Side-chain substitutions in a minibinder against an EthD domain-containing protein

The target was a bacterial EthD domain-containing protein.

Target sequence: MIVVLGFYKRHPDLSWEEFSDHWRNVHGALLRDTPEPRKAIRRYVQHHLRPNPGFPGESLPFDGFSESWYDSVESRQELWALPLWRDLVIPDEQTFLDTAATRVSVLDSQYTVIGDPITIGGEVVSFF

Starting binder sequence: HLTEEEKRELRRAIYVIVKKLIDKLGKEELLKELERLIKEGTEESMMKMMEMAKKLIEAMRNR

Modelled complex:
Amino acid sequence: MIVVLGFYKRHPDLSWEEFSDHWRNVHGALLRDTPEPRKAIRRYVQHHLRPNPGFPGESLPFDGFSESWYDSVESRQELWALPLWRDLVIPDEQTFLDTAATRVSVLDSQYTVIGDPITIGGEVVSFF
Amino acid sequence: HLTEEEKRELRRAIYVIVKKLIDKLGKEELLKELERLIKEGTEESMMKMMEMAKKLIEAMRNR
């Protein structure tokens, strides 16, 4: 299993509210409601970020980040080659993201230090 | 490689996305054709809905 983090800035022509609405209600719905993304992505979480005044330190220079869980690098590559992904999902990103600002990382390992372990389909999952 | 049920789910998902894009762009004149295509429920009608989605996405990109 691999976990990919994507960090995004909104398209410069959108307000934060327009970005957040499109990401959740258009892009997110496309992933949730179509069989290929739903079958290939084990977990998908959108984190919608705003500046948080009154907290120490600088905010991340992004408007959101996603975490996406796949069975393997190969499984992810197969999804990205599908017509739906290539011809709708990727172009849709250009309507609400500044795609040149996108940054991507793959987790090396994950440890639940406090709280309950992560589950997918009722199974405890870990990777390291 | 999709089952017949999965093909129906795909058609529904494309319909929902096209409808949302129509609403966002204020292109209500397209709703009648969209409703005809989903009711038809064929591979050809799905491809037509896909083309509608691509055109609407392009219209959004050209703001």
């Amino acid at each position: 299993m691999i976990v990919v983090l994507g960090f995004y800035k909104r398209h410069p022509d959108l307000s934060w509210e327009e970005f957040s609405d499109h990401w959740r209600n258009v892009h997110g719905a496309l992933l949730r409601d179509t069989p290929e993304p739903r079958k290939a992505i084990r977990r998908y979480v959108q984190h919608h970020l705003r500046p948080n005044p009154g907290f120490p330190g600088e905010s991340l220079p992004f408007d959101g980040f996603s975490e996406s869980w796949y069975d393997s690098v190969e499984s992810r590559q197969e999804l990205w080659a599908l017509p739906l992904w290539r011809d709708l999902v990727i172009p849709d990103e250009q309507t609400f993201l500044d795609t040149a600002a996108t940054r991507v990382s793959v987790l090396d390992s994950q440890y639940t230090v406090i709280g309950d372990p992560i589950t997918i389909g009722g199974e405890v999952v870990s990777f390291f | 490689h999709l089952t017949e049920e999965e093909k129906r789910e795909l058609r529904r998902a494309i319909y929902v996305i096209v409808k949302k894009l129509i609403d966002k762009l204020g292109k209500e004149e397209l709703l009648k054709e969209l409703e005809r295509l989903i009711k038809e429920g064929t591979e050809e009608s799905m491809m037509k809905m896909m083309e509608m989605a691509k055109k609407l996405i392009e219209a959004m990109r050209n703001r």

All structures and outcomes described here were predicted by computation, and none has been tested experimentally.

The first variant combined A13K and I57V, which were predicted to weaken binding. In the starting binder, Ala13 of helix 1 lay against the target's Asp33 and Thr34, and Ile57 of helix 3 against its Pro91 and Asp92. The variant could not be placed on the target reliably, so its contacts were unknown. Lysine may have crowded a spot suited to alanine, or valine may have been too short. The starting design remained the current lead.

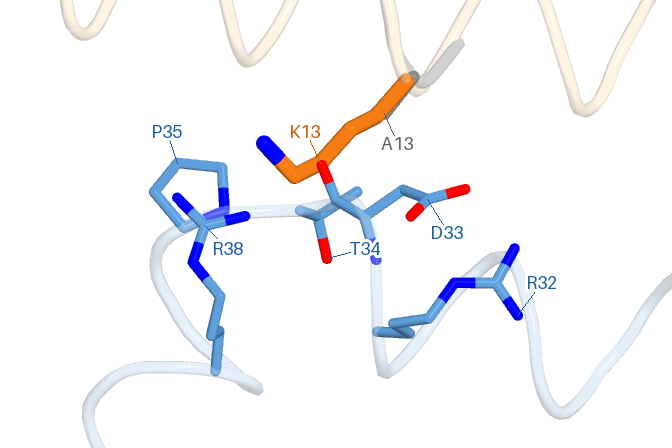
A13K near target Asp33, Thr34 and Pro35, with the variant laid onto the earlier pose; in close-ups the old side chain is gray, the new one orange and the target blue. These views use one predicted model apiece and draw its polar contacts as dashes; only those that persist from model to model count as bonds in the text.

The variant with M47E and R61K, both in helix 3, was thought to leave the binder better able to bind. Neither methionine nor glutamate at 47 touched the target consistently. Arg61 had hydrogen-bonded to the target's Gln94 and rested on Gln94 and Thr95. Lysine kept the bond but exchanged Thr95 for Pro91, while the binder's Ala53 gained contact with target Leu88. Helix 3 may have settled more favorably, although neither substitution could be credited alone. Both were carried forward.

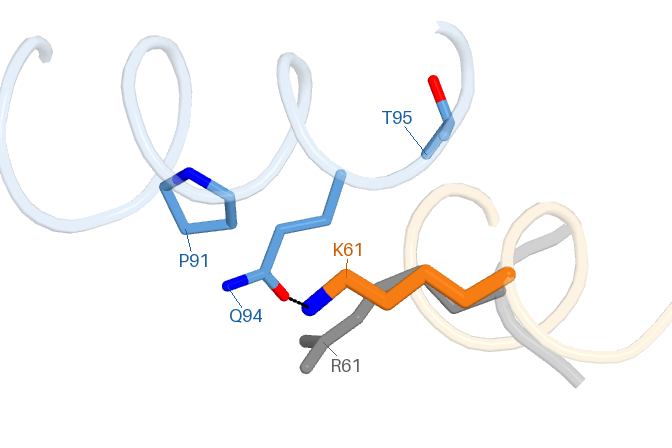
R61K with target Pro91, Gln94 and Thr95.

Introduced into the current lead, I14Y and M60Q gave a lower predicted affinity. Ile14 in helix 1 had only grazed the target's Leu84 and Leu88, whereas tyrosine packed against Leu30 and Leu88. In helix 3, Met60 had lain on target Thr95, but glutamine merely brushed Gln94. The binder also adopted a different pose, so the added aromatic contact may have come at the expense of the overall fit. The pair was dropped.

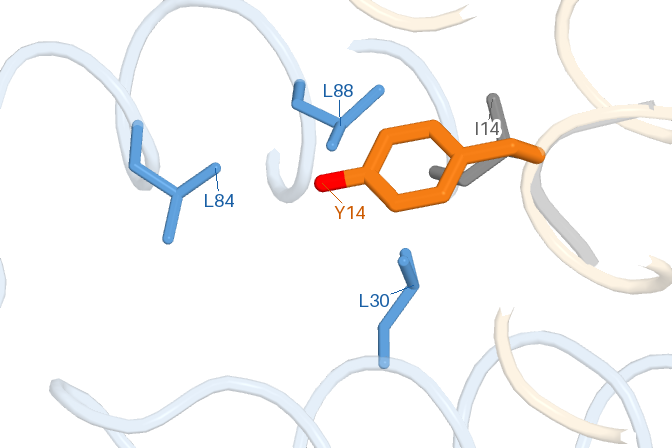
I14Y with target Leu30, Leu84 and Leu88, the old binder laid onto the new pose.

K61N alone weakened predicted binding. Asparagine packed against the target's Gln94 and Thr95 and bonded to the Thr95 backbone, giving up lysine's Gln94 hydrogen bond and Pro91 contact. The binder's Ala53 also left target Leu88, and its Lys20 came close to the target's Arg32, another positive charge. The shorter side chain may have obtained its hydrogen bond at the cost of a less favorable seating. Lys61 stayed.

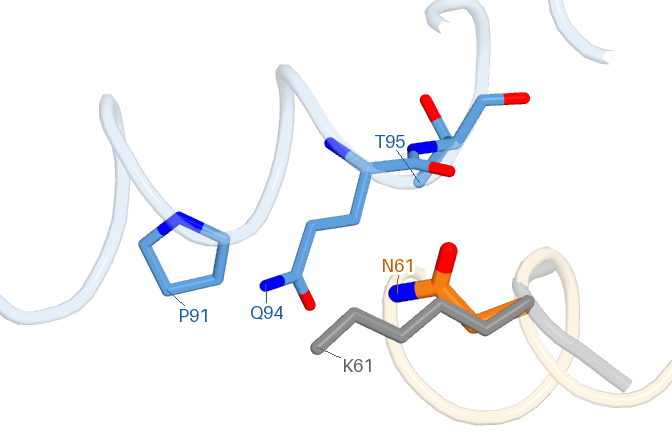
K61N with target Pro91, Gln94 and Thr95.

The variant with L21Y and M50F was expected to bind far better. Leu21 in helix 1 had scarcely reached the target's His22 and Val26. Tyrosine packed on His22 and Thr95 and hydrogen-bonded to Asp92 and Thr95, a natural role for a ring tipped with a hydroxyl. In helix 3, Phe50 kept methionine's contacts with target Leu84 and Leu88 and added Asp87. The gain came despite some losses, including the salt bridge from binder Lys24 to target Asp21. This became the current lead.

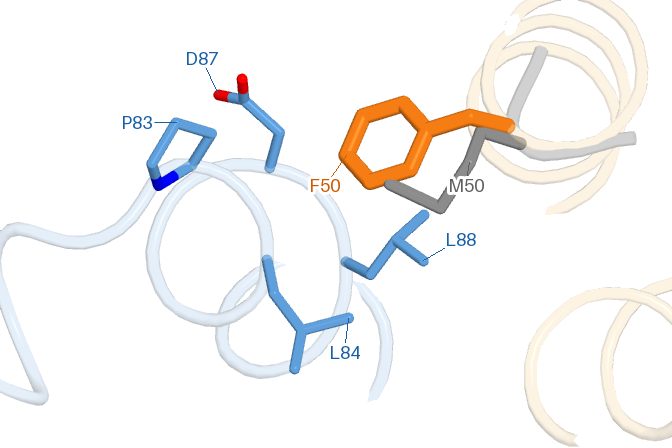
M50F with target Pro83, Leu84, Asp87 and Leu88.

Together, I14N and K20Q in helix 1 gave a severely compromised predicted affinity. Asn14 sat against the target's Leu88, which isoleucine had only skimmed, and Gln20 kept lysine's contact with Val26 while adding Ala29. The binder's Lys24 regained its salt bridge, and Ile17 took over from Ile57 in touching target Leu88. These contacts did not readily explain so large a loss. One possibility was that asparagine, polar and poor at forming helices, was unsuited to lying beside a leucine. Neither substitution was kept.

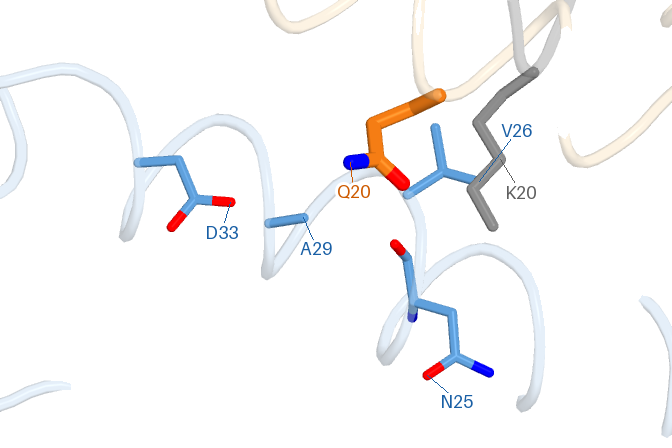
K20Q with target Asn25, Val26, Ala29 and Asp33.

E6D and V18I, also in helix 1, greatly weakened binding in the prediction. Like glutamate, Asp6 packed on the target's Pro35 and formed a salt bridge with Lys39, and position 18 had no lasting target contact with either side chain. The contacts therefore offered no explanation. Aspartate's lower helix propensity or extra bulk within the binder might have mattered, and the current lead stood.

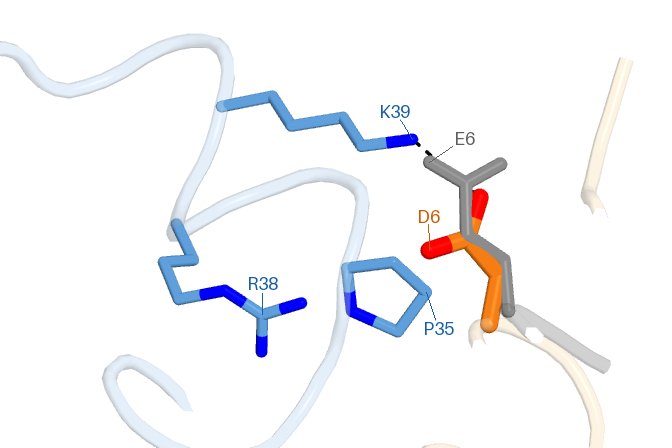
E6D with target Pro35, Arg38 and Lys39.

Restoring methionine with F50M was thought to leave the binder about as able to bind. Of the target's Leu84, Asp87 and Leu88, which phenylalanine had covered, methionine touched only Leu88. Other contacts shifted, with binder Leu10 reaching target Leu84 and Ile17 reaching Leu88 and Asp92. Because this variant retained Tyr21, it pointed to L21Y as the main source of the earlier large gain. The current lead kept Phe50.

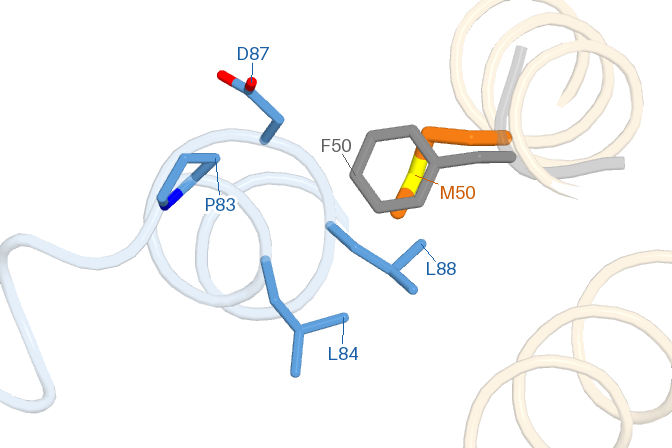
F50M with target Pro83, Leu84, Asp87 and Leu88.

With E9R and I17L in helix 1, the modelled affinity fell steeply. Glu9 had formed a salt bridge with the target's Arg38. Arginine found a bridge to Asp33 and a hydrogen bond to the Arg32 backbone, but it put a positive charge next to Arg38. Leu17 retained isoleucine's contact with target Leu30 while trading Val26 for Leu88. Charge repulsion and the uncovering of Val26 were both plausible causes, and the variant was set aside.

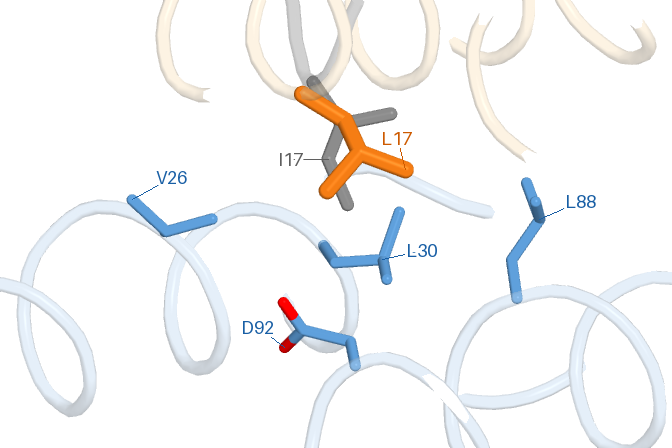
I17L with target Val26, Leu30, Leu88 and Asp92.

F50Y had essentially no effect on predicted binding. Tyrosine still packed against the target's Asp87 and Leu88, lost Leu84, and formed hydrogen bonds to Asp87 and the Pro83 backbone. New hydrogen bonds need not bring a net gain, since polar groups must give up water to form them. Phenylalanine, methionine and tyrosine all reached Leu88, which may have been what mattered here. Phe50 was retained.

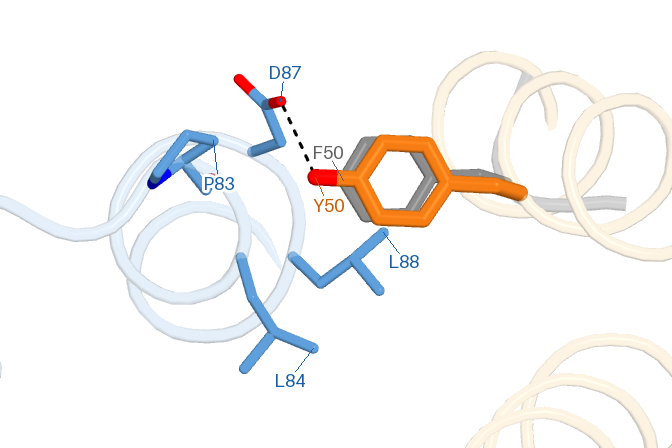
F50Y with target Pro83, Leu84, Asp87 and Leu88.

The variant with E9D and F50K was expected to be much less able to bind. Aspartate preserved the negative charge at 9 but lost the bridge to the target's Arg38 and only grazed Asp33, presumably because it was too short. Lys50 made no consistent contact, abandoning the target's Leu84, Asp87 and Leu88. The binder's Leu2 also came off target Pro35. With a salt bridge and a hydrophobic contact removed together, their costs could not be separated, and neither substitution was adopted.

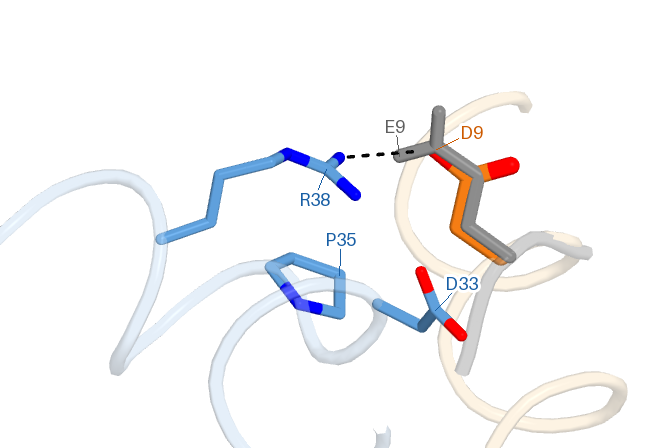
E9D with target Asp33, Pro35 and Arg38.

Introduced on its own, Y21Q gave a far poorer predicted affinity. Glutamine just brushed the target's Asp92, losing tyrosine's packing on His22 and Thr95 and its hydrogen bonds to Asp92 and Thr95. New contacts from binder Lys20 to target Asn25 and from Lys24 to His22 did not compensate. Being able to hydrogen-bond was evidently not enough, and the site seemed to need the ring's reach and surface too. Tyr21 stayed.

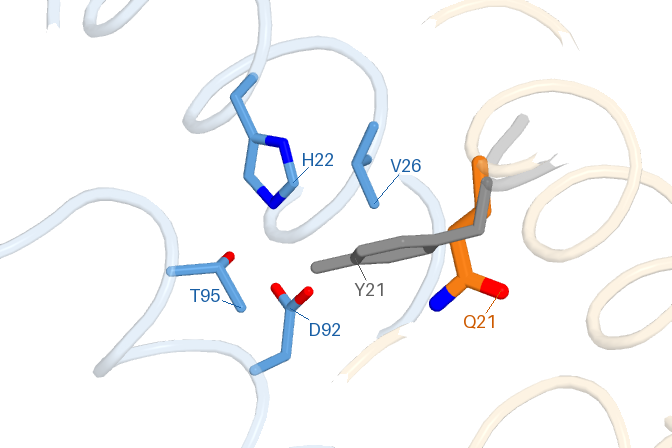
Y21Q with target His22, Val26, Asp92 and Thr95.

Y21L and K61R, which restored two starting residues, sharply weakened predicted binding. Arg61 made the same contacts as lysine in the current lead, packing on the target's Gln94 and Thr95 and bonding to Gln94. Leu21 again made only glancing contact with His22 and Val26 and could not replace tyrosine's hydrogen bonds. In light of Y21Q, position 21 was the likelier cause, and the return of the bridge from binder Lys24 to target Asp21 was no remedy. The current lead was unchanged.

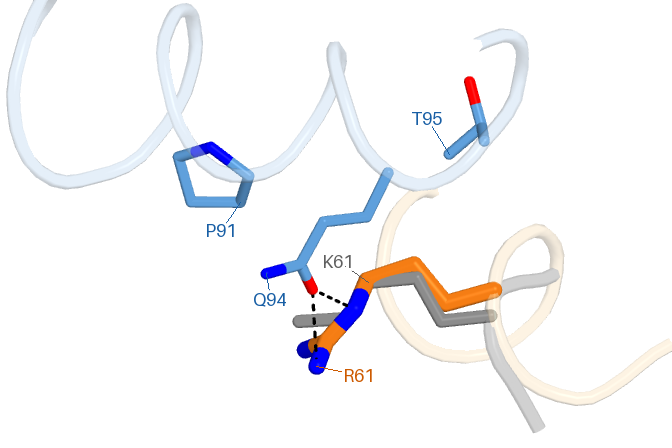
K61R with target Pro91, Gln94 and Thr95.

The variant with E6M and I17V was thought to leave the binder far less able to bind. Met6 lay against the target's Pro35 and Lys39 but, being uncharged, lost glutamate's salt bridge to Lys39. The smaller Val17 kept target Leu30 and lost Val26. Binder Leu2 and Ile57 also slipped off target Pro35 and Leu88, respectively. Both the missing charge and the thinner packing could have contributed, and the pair was discarded.

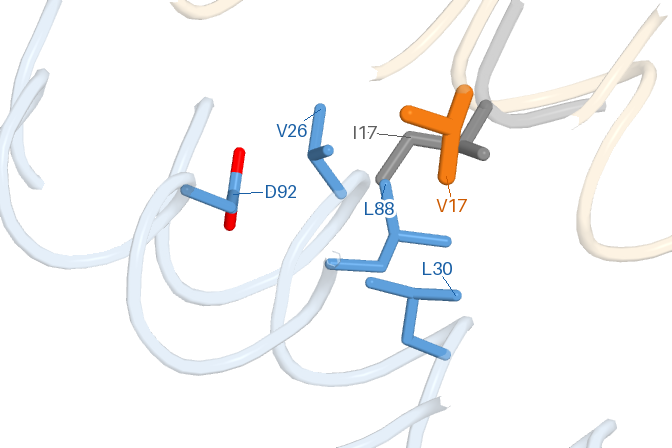
I17V with target Val26, Leu30, Leu88 and Asp92.

Combining L2E and Y21M gave a greatly reduced predicted affinity. Leu2, in the binder's N-terminal loop, had rested on the target's Pro35 and Glu36, while Tyr21 had engaged His22, Asp92 and Thr95. No dependable pose emerged for the variant, so any explanation was tentative. Glutamate might have been repelled by Glu36, and methionine had no hydroxyl to stand in for tyrosine's. Neither was carried forward.

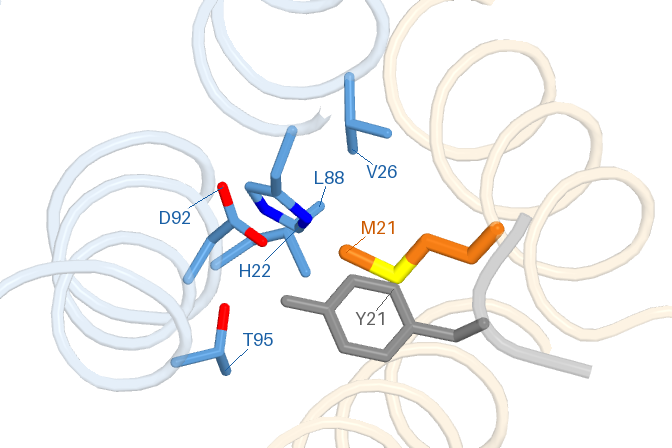
Y21M with target His22, Val26, Leu88, Asp92 and Thr95.

I17F improved predicted binding. Phenylalanine preserved isoleucine's contacts with the target's Val26 and Leu30 and extended to Asp92. Nearby, binder Tyr21 gained contact with target Val26 and Lys24 recovered its bridge to Asp21. Binder Leu10 also regained target Thr34, although Lys61 left Thr95. The larger nonpolar ring probably filled the space between the target's helices more completely. This variant became the current lead.

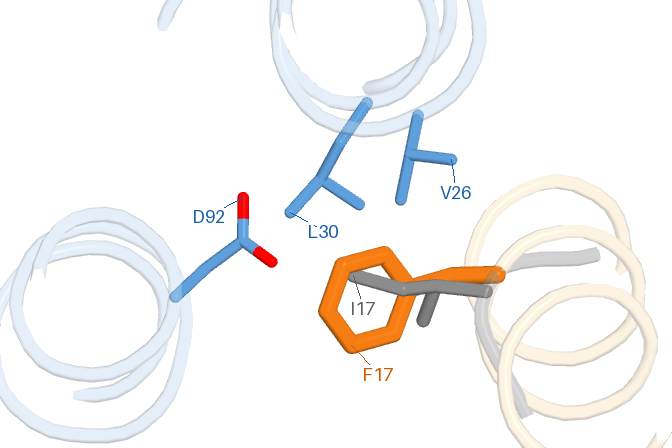
I17F with target Val26, Leu30 and Asp92.

The variant with L2R and F17H was expected to be less able to bind. Arg2 replaced leucine's packing on the target's Pro35 and Glu36 with a salt bridge to Glu36. His17 touched target Leu30, Leu88 and Asp92 but lost Val26. Binder Tyr21 lost Val26 as well, and Phe50 and Ala53 drew away from target Pro83 and Leu88, respectively. A smaller, more polar ring may have suited this hydrophobic patch less well, though the loop substitution could also have been responsible. Both were dropped.

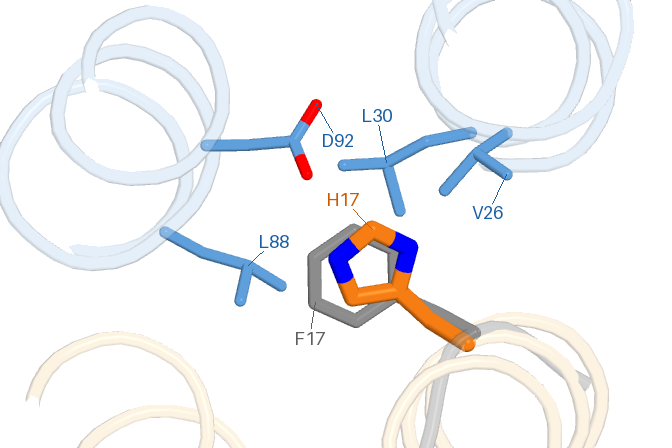
F17H with target Val26, Leu30, Leu88 and Asp92.

Introduced together, Y21N and K61E left the predicted affinity badly compromised. Tyr21 had contacted the target's His22, Val26, Asp92 and Thr95, and Lys61 had lain on Pro91 and bonded to Gln94. The variant's position on the target was too uncertain to assign contacts. Asparagine was probably too short to do tyrosine's work, and glutamate reversed the charge near a stretch of target carrying Asp87 and Asp92. The current lead was retained.

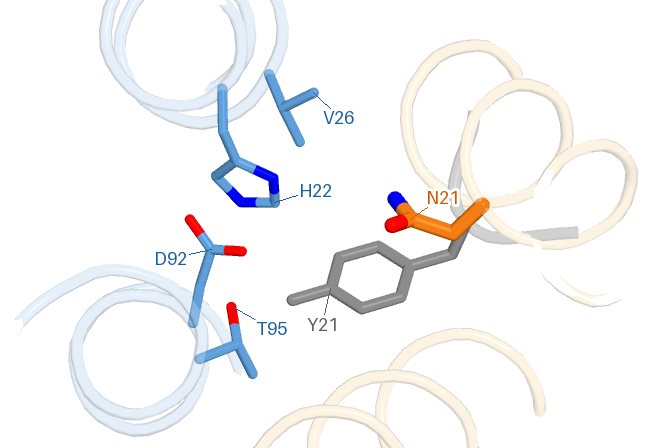
Y21N with target His22, Val26, Asp92 and Thr95, the variant laid onto the earlier pose.

The best design overall carried I17F, L21Y, M47E, M50F and R61K. Its interface was modelled with confidence, and it was predicted to bind far better than the starting binder.

Final binder sequence: HLTEEEKRELRRAIYVFVKKYIDKLGKEELLKELERLIKEGTEESMEKMFEMAKKLIEAMKNR

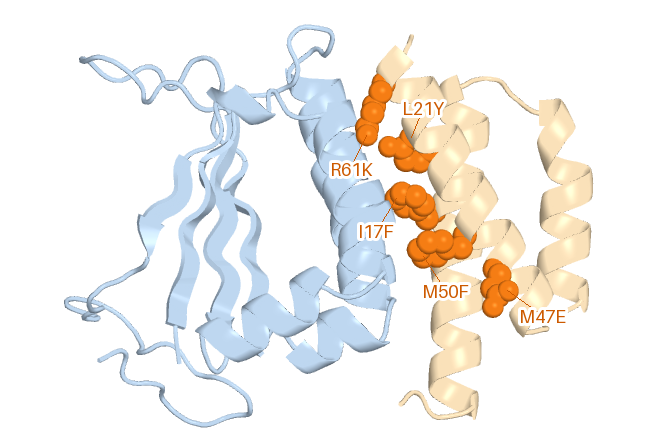
The final complex, with the target pale blue, the binder pale orange and the side chains that differ from the start as orange spheres.

The predictions favored, above all, two aromatic residues on the binder's helix 1. Tyrosine at 21 packed on the target's His22, Val26 and Thr95 and hydrogen-bonded to Asp92 and Thr95, and every variant lacking it thereafter fared far worse. Phenylalanine at 17 covered target Val26 and Leu30 and reached Asp92. On helix 3, position 50 accepted phenylalanine, methionine or tyrosine against target Leu88, while lysine was preferred to asparagine at 61, beside target Pro91 and Gln94.

On less direct evidence from paired substitutions, the predictions also favored glutamates at binder positions 6 and 9, facing the target's Lys39 and Arg38, along with leucine at 2 on Pro35, a small alanine at 13 against Asp33 and Thr34, and isoleucine at 57 over Leu88 and Pro91. They argued against replacing Tyr21 and, more tentatively, against shortening or neutralizing the two glutamates, placing a positive charge beside target Arg38, or setting small or polar side chains against the hydrophobic surface of target Val26, Leu30 and Leu88.